Antibody mutations against the ACT domain of Clostridium tetani CTC_00116

The starting design is an antibody Fv that sits on a helix and neighbouring strand of its target, the ACT domain of the UPF0735 protein CTC_00116.

Target: IISVTLNHRPGTLSKILDKIALYKGNILTINQEIPIHNTANVNITFDISQLNIEFNRLLEEISAMDNVIKLDLIAM

Starting design: VH: EVQLVESGGGLVQPGGSLRLSCAASGFTFSSYSMVWVRQAPGKGLEWVAFIYDGGGDTYYADTMKGRFTISRDNSKNTLYLQMNSLRAEDTAVYYCTRGNVVNLGLSVWGQGTLVTVSS VL: DIQMTQSPSSLSASVGDRVTITCSASSSVKLLYWYQQKPGKSPKPWIYRAIFLQSGVPSRFSGSGSGTDFTLTISSLQPEDFATYYCQHYYGGTLTFGQGTKVEIK

Predicted complex (target, then binder):
Amino acid sequence: IISVTLNHRPGTLSKILDKIALYKGNILTINQEIPIHNTANVNITFDISQLNIEFNRLLEEISAMDNVIKLDLIAM
Amino acid sequence: EVQLVESGGGLVQPGGSLRLSCAASGFTFSSYSMVWVRQAPGKGLEWVAFIYDGGGDTYYADTMKGRFTISRDNSKNTLYLQMNSLRAEDTAVYYCTRGNVVNLGLSVWGQGTLVTVSS
Amino acid sequence: DIQMTQSPSSLSASVGDRVTITCSASSSVKLLYWYQQKPGKSPKPWIYRAIFLQSGVPSRFSGSGSGTDFTLTISSLQPEDFATYYCQHYYGGTLTFGQGTKVEIK
Repeated sequence: IISVTLNHRPGTLSKILDKIALYKGNILTINQEIPIHNTANVNITFDISQLNIEFNRLLEEISAMDNVIKLDLIAM
Repeated sequence: EVQLVESGGGLVQPGGSLRLSCAASGFTFSSYSMVWVRQAPGKGLEWVAFIYDGGGDTYYADTMKGRFTISRDNSKNTLYLQMNSLRAEDTAVYYCTRGNVVNLGLSVWGQGTLVTVSS
Repeated sequence: DIQMTQSPSSLSASVGDRVTITCSASSSVKLLYWYQQKPGKSPKPWIYRAIFLQSGVPSRFSGSGSGTDFTLTISSLQPEDFATYYCQHYYGGTLTFGQGTKVEIK
């Protein structure tokens, strides 16, 4: 499970999900909290058993995306 | 308790070889990138090499390229540094460190192992 | 490669003083970390992503900055803060350390 804090804009969440899917991460759940000051916390759970990239490299790529403020790993 | 314990340091002649090991415990080793950092006596910290969690991608400081090889065995929870063509300037304490999965900083450090390259 | 330059190289200050250490990068960086190292010990993680304190770090420490210029500040220096502080940059598998700043207590 990863927890991502982002600015609340159209398309930011979809870009994160696309990147996970690109590397064969399988999205299980998405939970977005109510935005505060144009920022929203999003919890994404995904399966990495078929992941075709180094897990830490995927996290680096997500963390580097525009409008991703902070990335926290809650559980694996 | 999360621990990293380096071993394999010692005295070696110039041109010689040495293999350092780092035993990891208390965490899921295969989930973390790992790093070697060294510190010459009385000097600052110097990055040596980096390896991703799966062992597929490796990176080296320019001065170590071609001489040092970082590797890992995730089934044994062990990180390695093979050092060849050793020089006097390689004399240092070598630290095994763990990259933090989330913040990408070096969150756990071993006690270090001393490598001395001298005739 | 990005060069990391710390200033000052060393300083001496009294208990209670406000101390500021700077770290300058040769080009813009996103991932900046600080470490504390005491003589004869391994470095300790101190500040991650320029501004976040590691667990157990006293609140008198703070980090700030972005782009090329970063600071570590101790608001009221204590005797246990005697150490060398290093900044470190990370990008895509490569790391660069600053040369270190030694803090001595008068």

Numbering is sequential along each chain. Binder residues carry a VH or VL prefix, and all others belong to the target. CDR-H2 covers Glu54 and the helix residues Asn56, Arg57 and Glu60. CDR-H1 reaches Asn56 and Met76, CDR-H3 meets Glu60 and the strand at Asp72 and Leu73, and CDR-L3 hydrogen-bonds to Glu60.

Every structure and outcome here comes from computation, not from an experiment. Each mutant is built on and compared with the reference, the best design so far.

1. What does VH D53A/G54S do to the starting design? The mutant is predicted to bind worse, and its placement is uncertain. In CDR-H2, VH Asp53 hydrogen-bonds to target Asn56 and the backbone at Phe55 and Asn56, which alanine's side chain cannot do. Serine may also strain the loop where VH Gly54 bonds to Glu54.

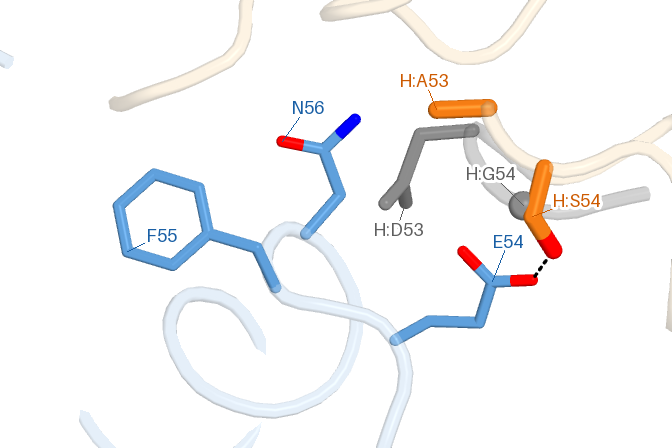
VH D53A/G54S beside target Glu54, Phe55 and Asn56, with old side chains gray, new ones orange and target residues blue. In every panel, a dashed line is a polar contact in that particular model; some don't hold up in repeat predictions, and the text doesn't count them.

2. How does VH Y52L/V101S/L104D with VL Y90F fare? Predicted binding is far worse, with no reliable pose. Both tyrosines give up hydroxyls that hydrogen-bond to target Glu60, and aspartate replaces a leucine that packs against it. Fewer donors and more negative charge would plausibly disfavor burying this glutamate.

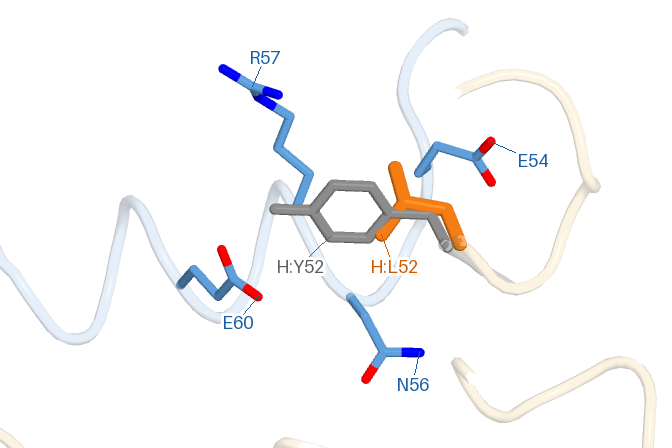
VH Y52L laid onto the reference pose, near target Glu54, Asn56, Arg57 and Glu60.

3. What follows from VH L104F with VL L31F? This mutant is predicted to bind better and becomes the reference. VH Phe104 in CDR-H3 extends leucine's contact with Glu60 to Leu59 and Ser63. VL Phe31 in CDR-L1 rests on Ser63 and Ala64, where leucine had no steady contact. CDR-L3 gains contacts too. The larger rings probably cover the helix more fully, though their contributions cannot be separated.

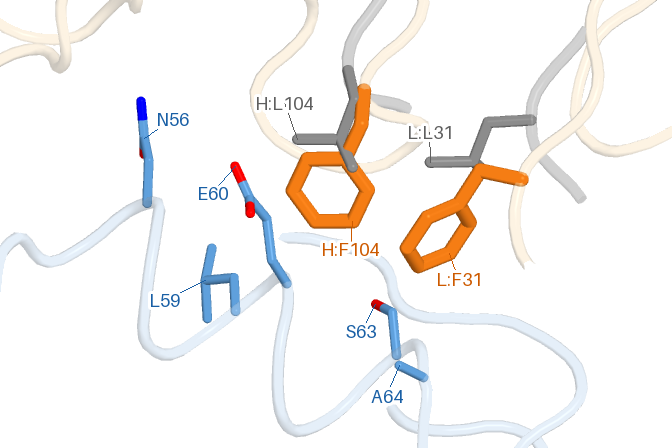
VH L104F and VL L31F with target Asn56, Leu59, Glu60, Ser63 and Ala64.

4. What is the effect of VH S31R/D53E/G105Y? It is predicted to bind better, and all three mutations are carried forward. VH Arg31 keeps the backbone hydrogen bond to Asn56 and packs against Met76. VH Glu53 still bonds to Asn56 and, relative to the reference, adds packing on Glu54 and bonds to the backbone of Phe55 and Asn56. Longer reach may outweigh the persisting like charge of Glu54 and a lost bond from VH Gly56. VH Tyr105 makes no steady contact.

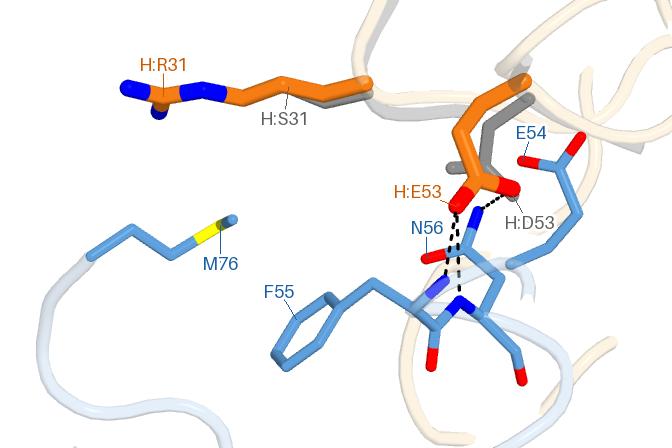
VH S31R/D53E with target Glu54, Phe55, Asn56 and Met76.

5. Where does VH G55R with VL Y90S lead? It is predicted to bind far worse and cannot be placed confidently. Serine is probably too short to reproduce the packing and hydrogen bond of VL Tyr90 on target Glu60. Arginine could also disturb CDR-H2, where VH Gly55 only grazes Glu54.

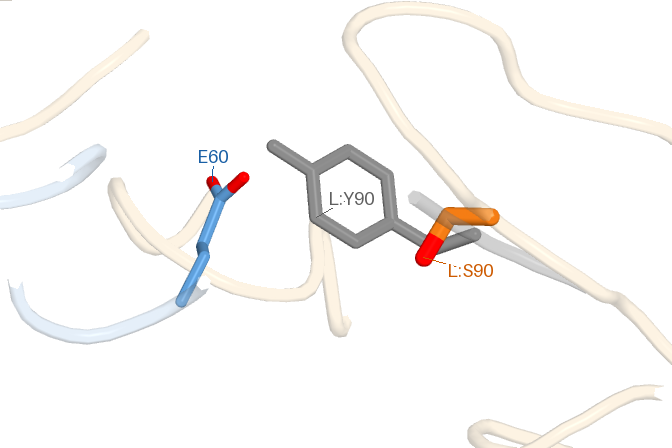
VL Y90S laid onto the reference pose beside target Glu60.

6. What about VH R31K/Y59R with VL F31Q? The prediction is far worse binding. VH Lys31 preserves arginine's contacts, but VH Arg59 brings a positive charge near target Arg57. VL Gln31 trades packing on Ser63 and Ala64 for a hydrogen bond to Ser63, and VH Phe104 loses its contact there. Repulsion and reduced packing are both plausible causes.

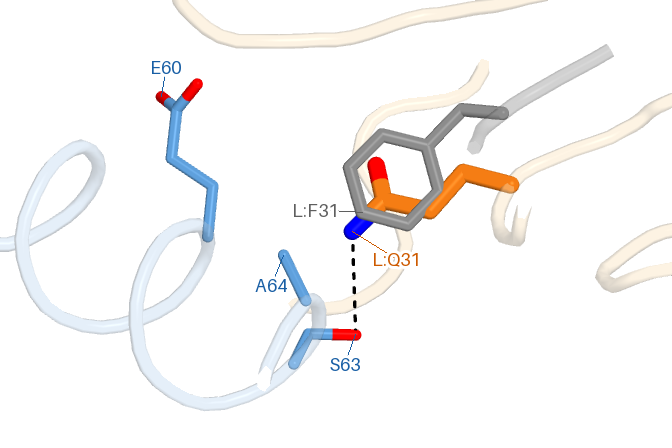
VL F31Q near target Glu60, Ser63 and Ala64.

7. How does VH G56S/G99Q with VL Y91H/G92F compare? It is predicted to bind better and takes over as the reference. In CDR-L3, VL Phe92 replaces glycine's backbone bond to Glu60 with packing across Arg57, Glu60 and Glu61, whose carbon stems can support a ring. This may offset VL His91 losing tyrosine's contacts with Glu60 and Ala64. VH Tyr59 gains a hydrogen bond to Arg57, while the two mutated VH residues only brush the target.

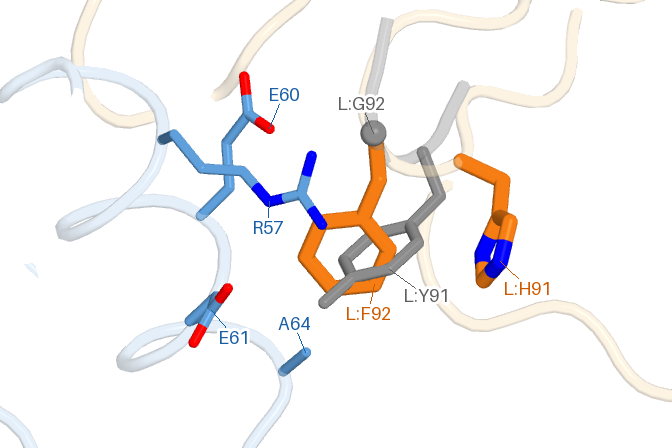
VL Y91H/G92F with target Arg57, Glu60, Glu61 and Ala64.

8. What happens with VH Y52S/V101I and VL F92M? Binding is predicted to be far worse. VH Ser52 bonds to Glu54 but gives up tyrosine's packing on Glu54, Asn56, Arg57 and Glu60, and its bond to Glu60. VL Met92 no longer covers Arg57, and VH Ile101 stays peripheral. Nearby hydrogen bonds rearrange, apparently without making up for the two rings.

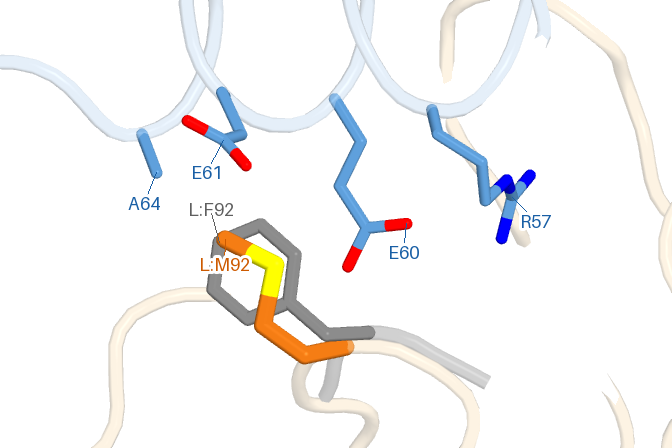
VL F92M with target Arg57, Glu60, Glu61 and Ala64.

9. What comes of VH R31Q/S33L/G54A? The mutant is predicted to bind far worse, with no dependable pose. In CDR-H1, leucine cannot supply the hydroxyl of VH Ser33, which hydrogen-bonds to target Asn56. Glutamine might reach Met76 less well than arginine, and alanine might constrain the CDR-H2 backbone.

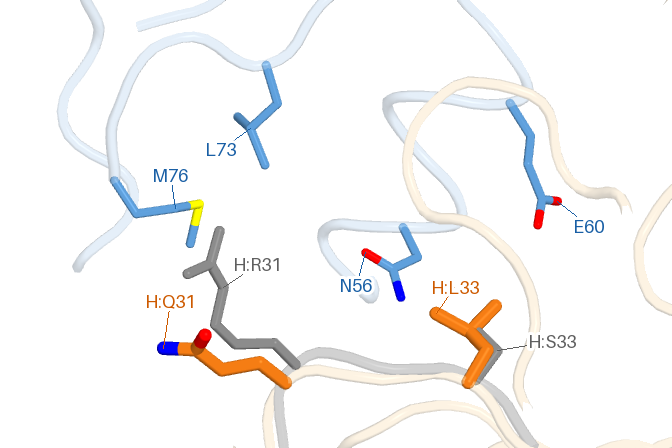
VH R31Q/S33L laid onto the reference pose, with target Asn56, Glu60, Leu73 and Met76.

10. What does VH Y52F/V101L with VL Y90L change? Predicted binding becomes far worse. VH Phe52 still packs on Glu54, Asn56 and Arg57, and VL Leu90 on Glu60, but both tyrosine hydrogen bonds to Glu60 disappear. VH Leu101 remains marginal. Despite new VL contacts elsewhere, the result suggests that this carboxylate needs hydroxyl partners as well as cover.

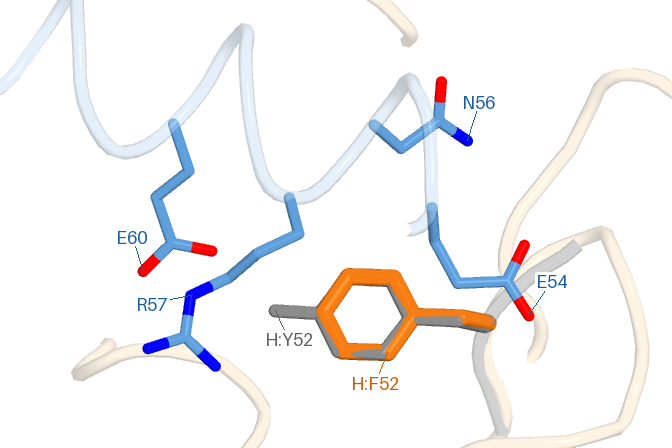
VH Y52F with target Glu54, Asn56, Arg57 and Glu60.

11. How does VH S33L/Y59E perform? It is predicted to bind far worse. VH Leu33 only skims Asn56 and Glu60, losing serine's bond to Asn56. VH Glu59 loses tyrosine's bond to Arg57 and makes no steady contact despite the opposite charge, perhaps because it is too short.

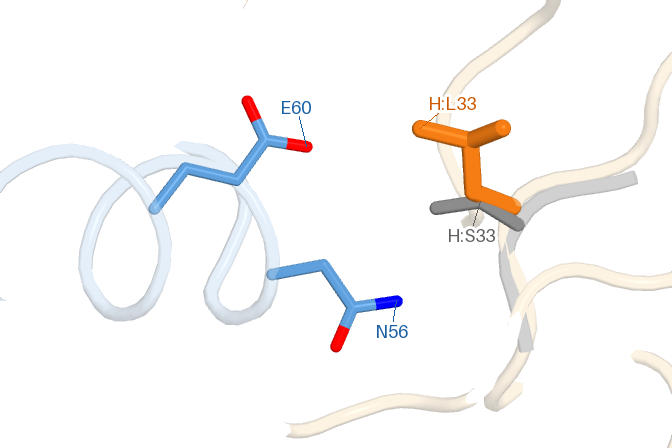
VH S33L beside target Asn56 and Glu60.

12. What results from VH R31Y/S56D with VL R49S/G93E? Far worse binding is predicted. VH Tyr31 keeps the backbone bond to Asn56 but leaves Met76, while VH Asp56 and VL Ser49 lose faint contacts. VL Glu93 forms a salt bridge with Arg57, yet sits near the like-charged Glu60, and the bond from VH Tyr59 to Arg57 disappears. The bridge may cost more than it returns.

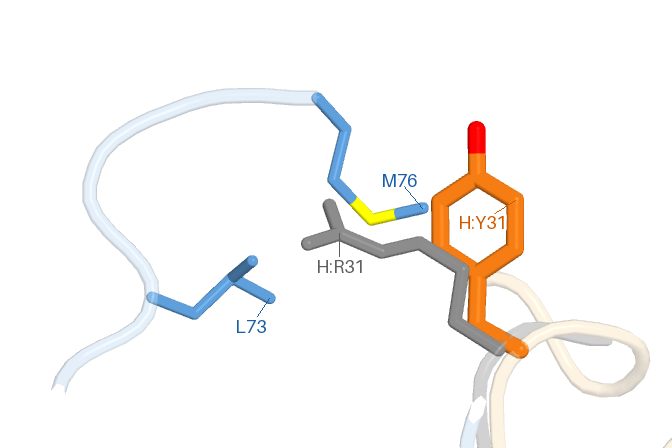
VH R31Y near target Leu73 and Met76.

13. And VH Y32F/G55S with VL F31G? This mutant is predicted to bind worse. Both VH positions touch the target lightly before and after. VL Gly31 has no side chain to cover Ser63 and Ala64, and packing also lapses between VL Lys30 and Ala64 and between VH Phe104 and Leu59. The ring may support its neighbours.

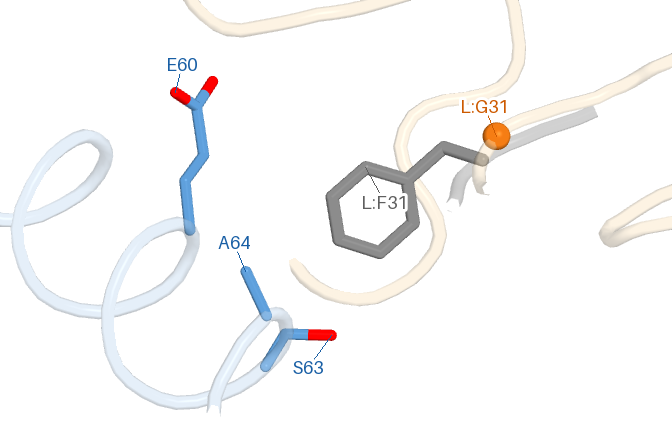
VL F31G with target Glu60, Ser63 and Ala64.

14. What is the outcome of VH S56D with VL K30Y/R49F? It is predicted to bind far worse. VL Tyr30 still packs on Ala64 but loses lysine's bond to that backbone, while VH Asp56 and VL Phe49 remain marginal. Shedding two positive charges and adding a negative one may suit this acidic surface poorly, but the contacts alone do not explain so large a drop.

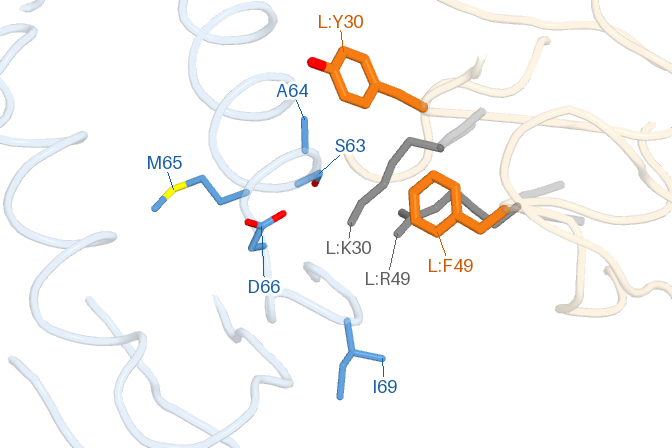
VL K30Y/R49F with target Ser63, Ala64, Met65, Asp66 and Ile69.

15. How do VH R31P/Y32L and VL R49K/Y90L act together? The mutant is predicted to bind worse. VH Pro31 retains the backbone bond to Asn56 but not the Met76 packing, and VH Leu32 and VL Lys49 make only glancing contact. VL Leu90 cannot hydrogen-bond to Glu60, and VH Tyr52 stops packing there. A weaker hold on Glu60 is a likely contributor, despite a new backbone bond from VL Phe92.

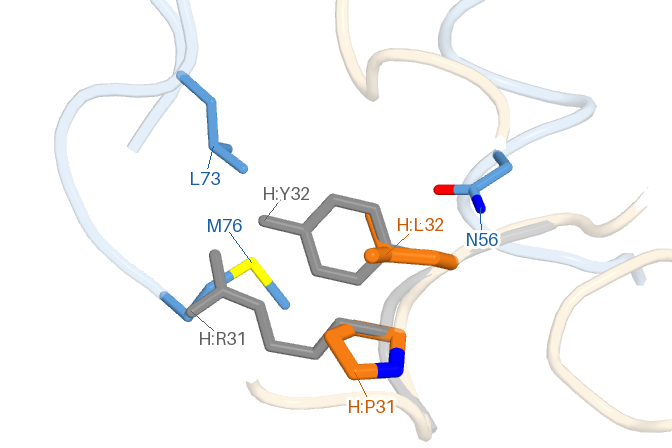
VH R31P/Y32L with target Asn56, Leu73 and Met76.

16. What does VH Y52P/Y59N with VL F92V/G93D produce? Predicted binding is far worse, and no trustworthy pose emerges. Three rings that contact target Arg57, two of them also touching Glu60, give way to smaller side chains. Aspartate adds negative charge near Glu60, and proline could distort CDR-H2. Any of these may contribute.

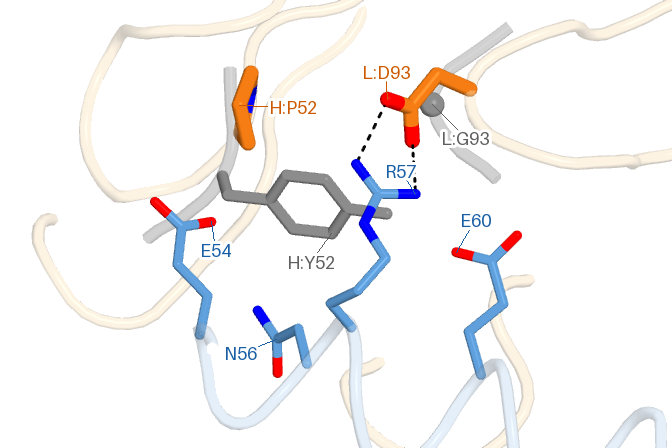
VH Y52P and VL G93D with target Glu54, Asn56, Arg57 and Glu60.

The best design overall is mutant 7, which carries VH S31R/D53E/G56S/G99Q/L104F/G105Y and VL L31F/Y91H/G92F. It is predicted to bind far better than the starting design, with a confidently modelled interface.

Final design: VH: EVQLVESGGGLVQPGGSLRLSCAASGFTFSRYSMVWVRQAPGKGLEWVAFIYEGGSDTYYADTMKGRFTISRDNSKNTLYLQMNSLRAEDTAVYYCTRQNVVNFYLSVWGQGTLVTVSS VL: DIQMTQSPSSLSASVGDRVTITCSASSSVKFLYWYQQKPGKSPKPWIYRAIFLQSGVPSRFSGSGSGTDFTLTISSLQPEDFATYYCQHYHFGTLTFGQGTKVEIK

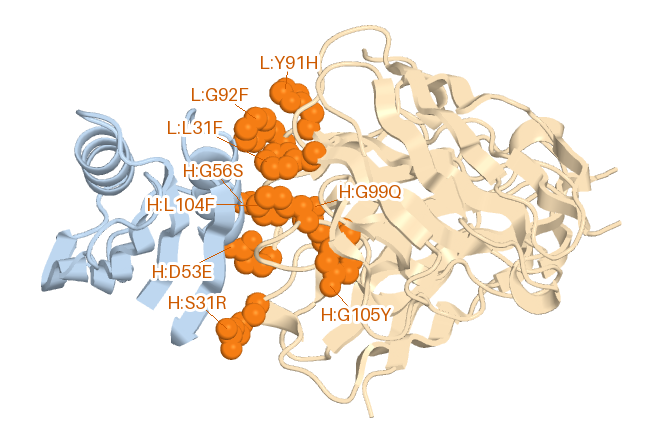
The whole final complex, with the target pale blue, the binder pale orange and side chains that differ from the start as orange spheres.

What does this target want from a binder? The predictions favor aromatic cover along its helix, anchored by hydrogen bonds, although mutations came in groups and individual roles remain inferences. Tyrosines at VH 52 and VL 90 both pack against Glu60 and bond to it. Phenylalanines suit VH 104 over Leu59, Glu60 and Ser63, VL 31 over Ser63 and Ala64, and VL 92 over Arg57, Glu60 and Glu61.

Around that core, the models favor polar partners: VH Ser33 and VH Glu53 for Asn56, VH Tyr59 for Arg57, and VL Lys30 for the Ala64 backbone. VH Gly54 bonds to Glu54 through its backbone, VH Arg31 reaches Met76, and the small hydrophobic VH Val102 rests on the strand from Leu71 to Leu73.

The predictions argue against removing the hydroxyls that meet Glu60, shrinking the rings on the helix, or placing leucine at VH 33 or a side chain at VH 54. They also discourage adding negative charge beside Glu60 or positive charge beside Arg57.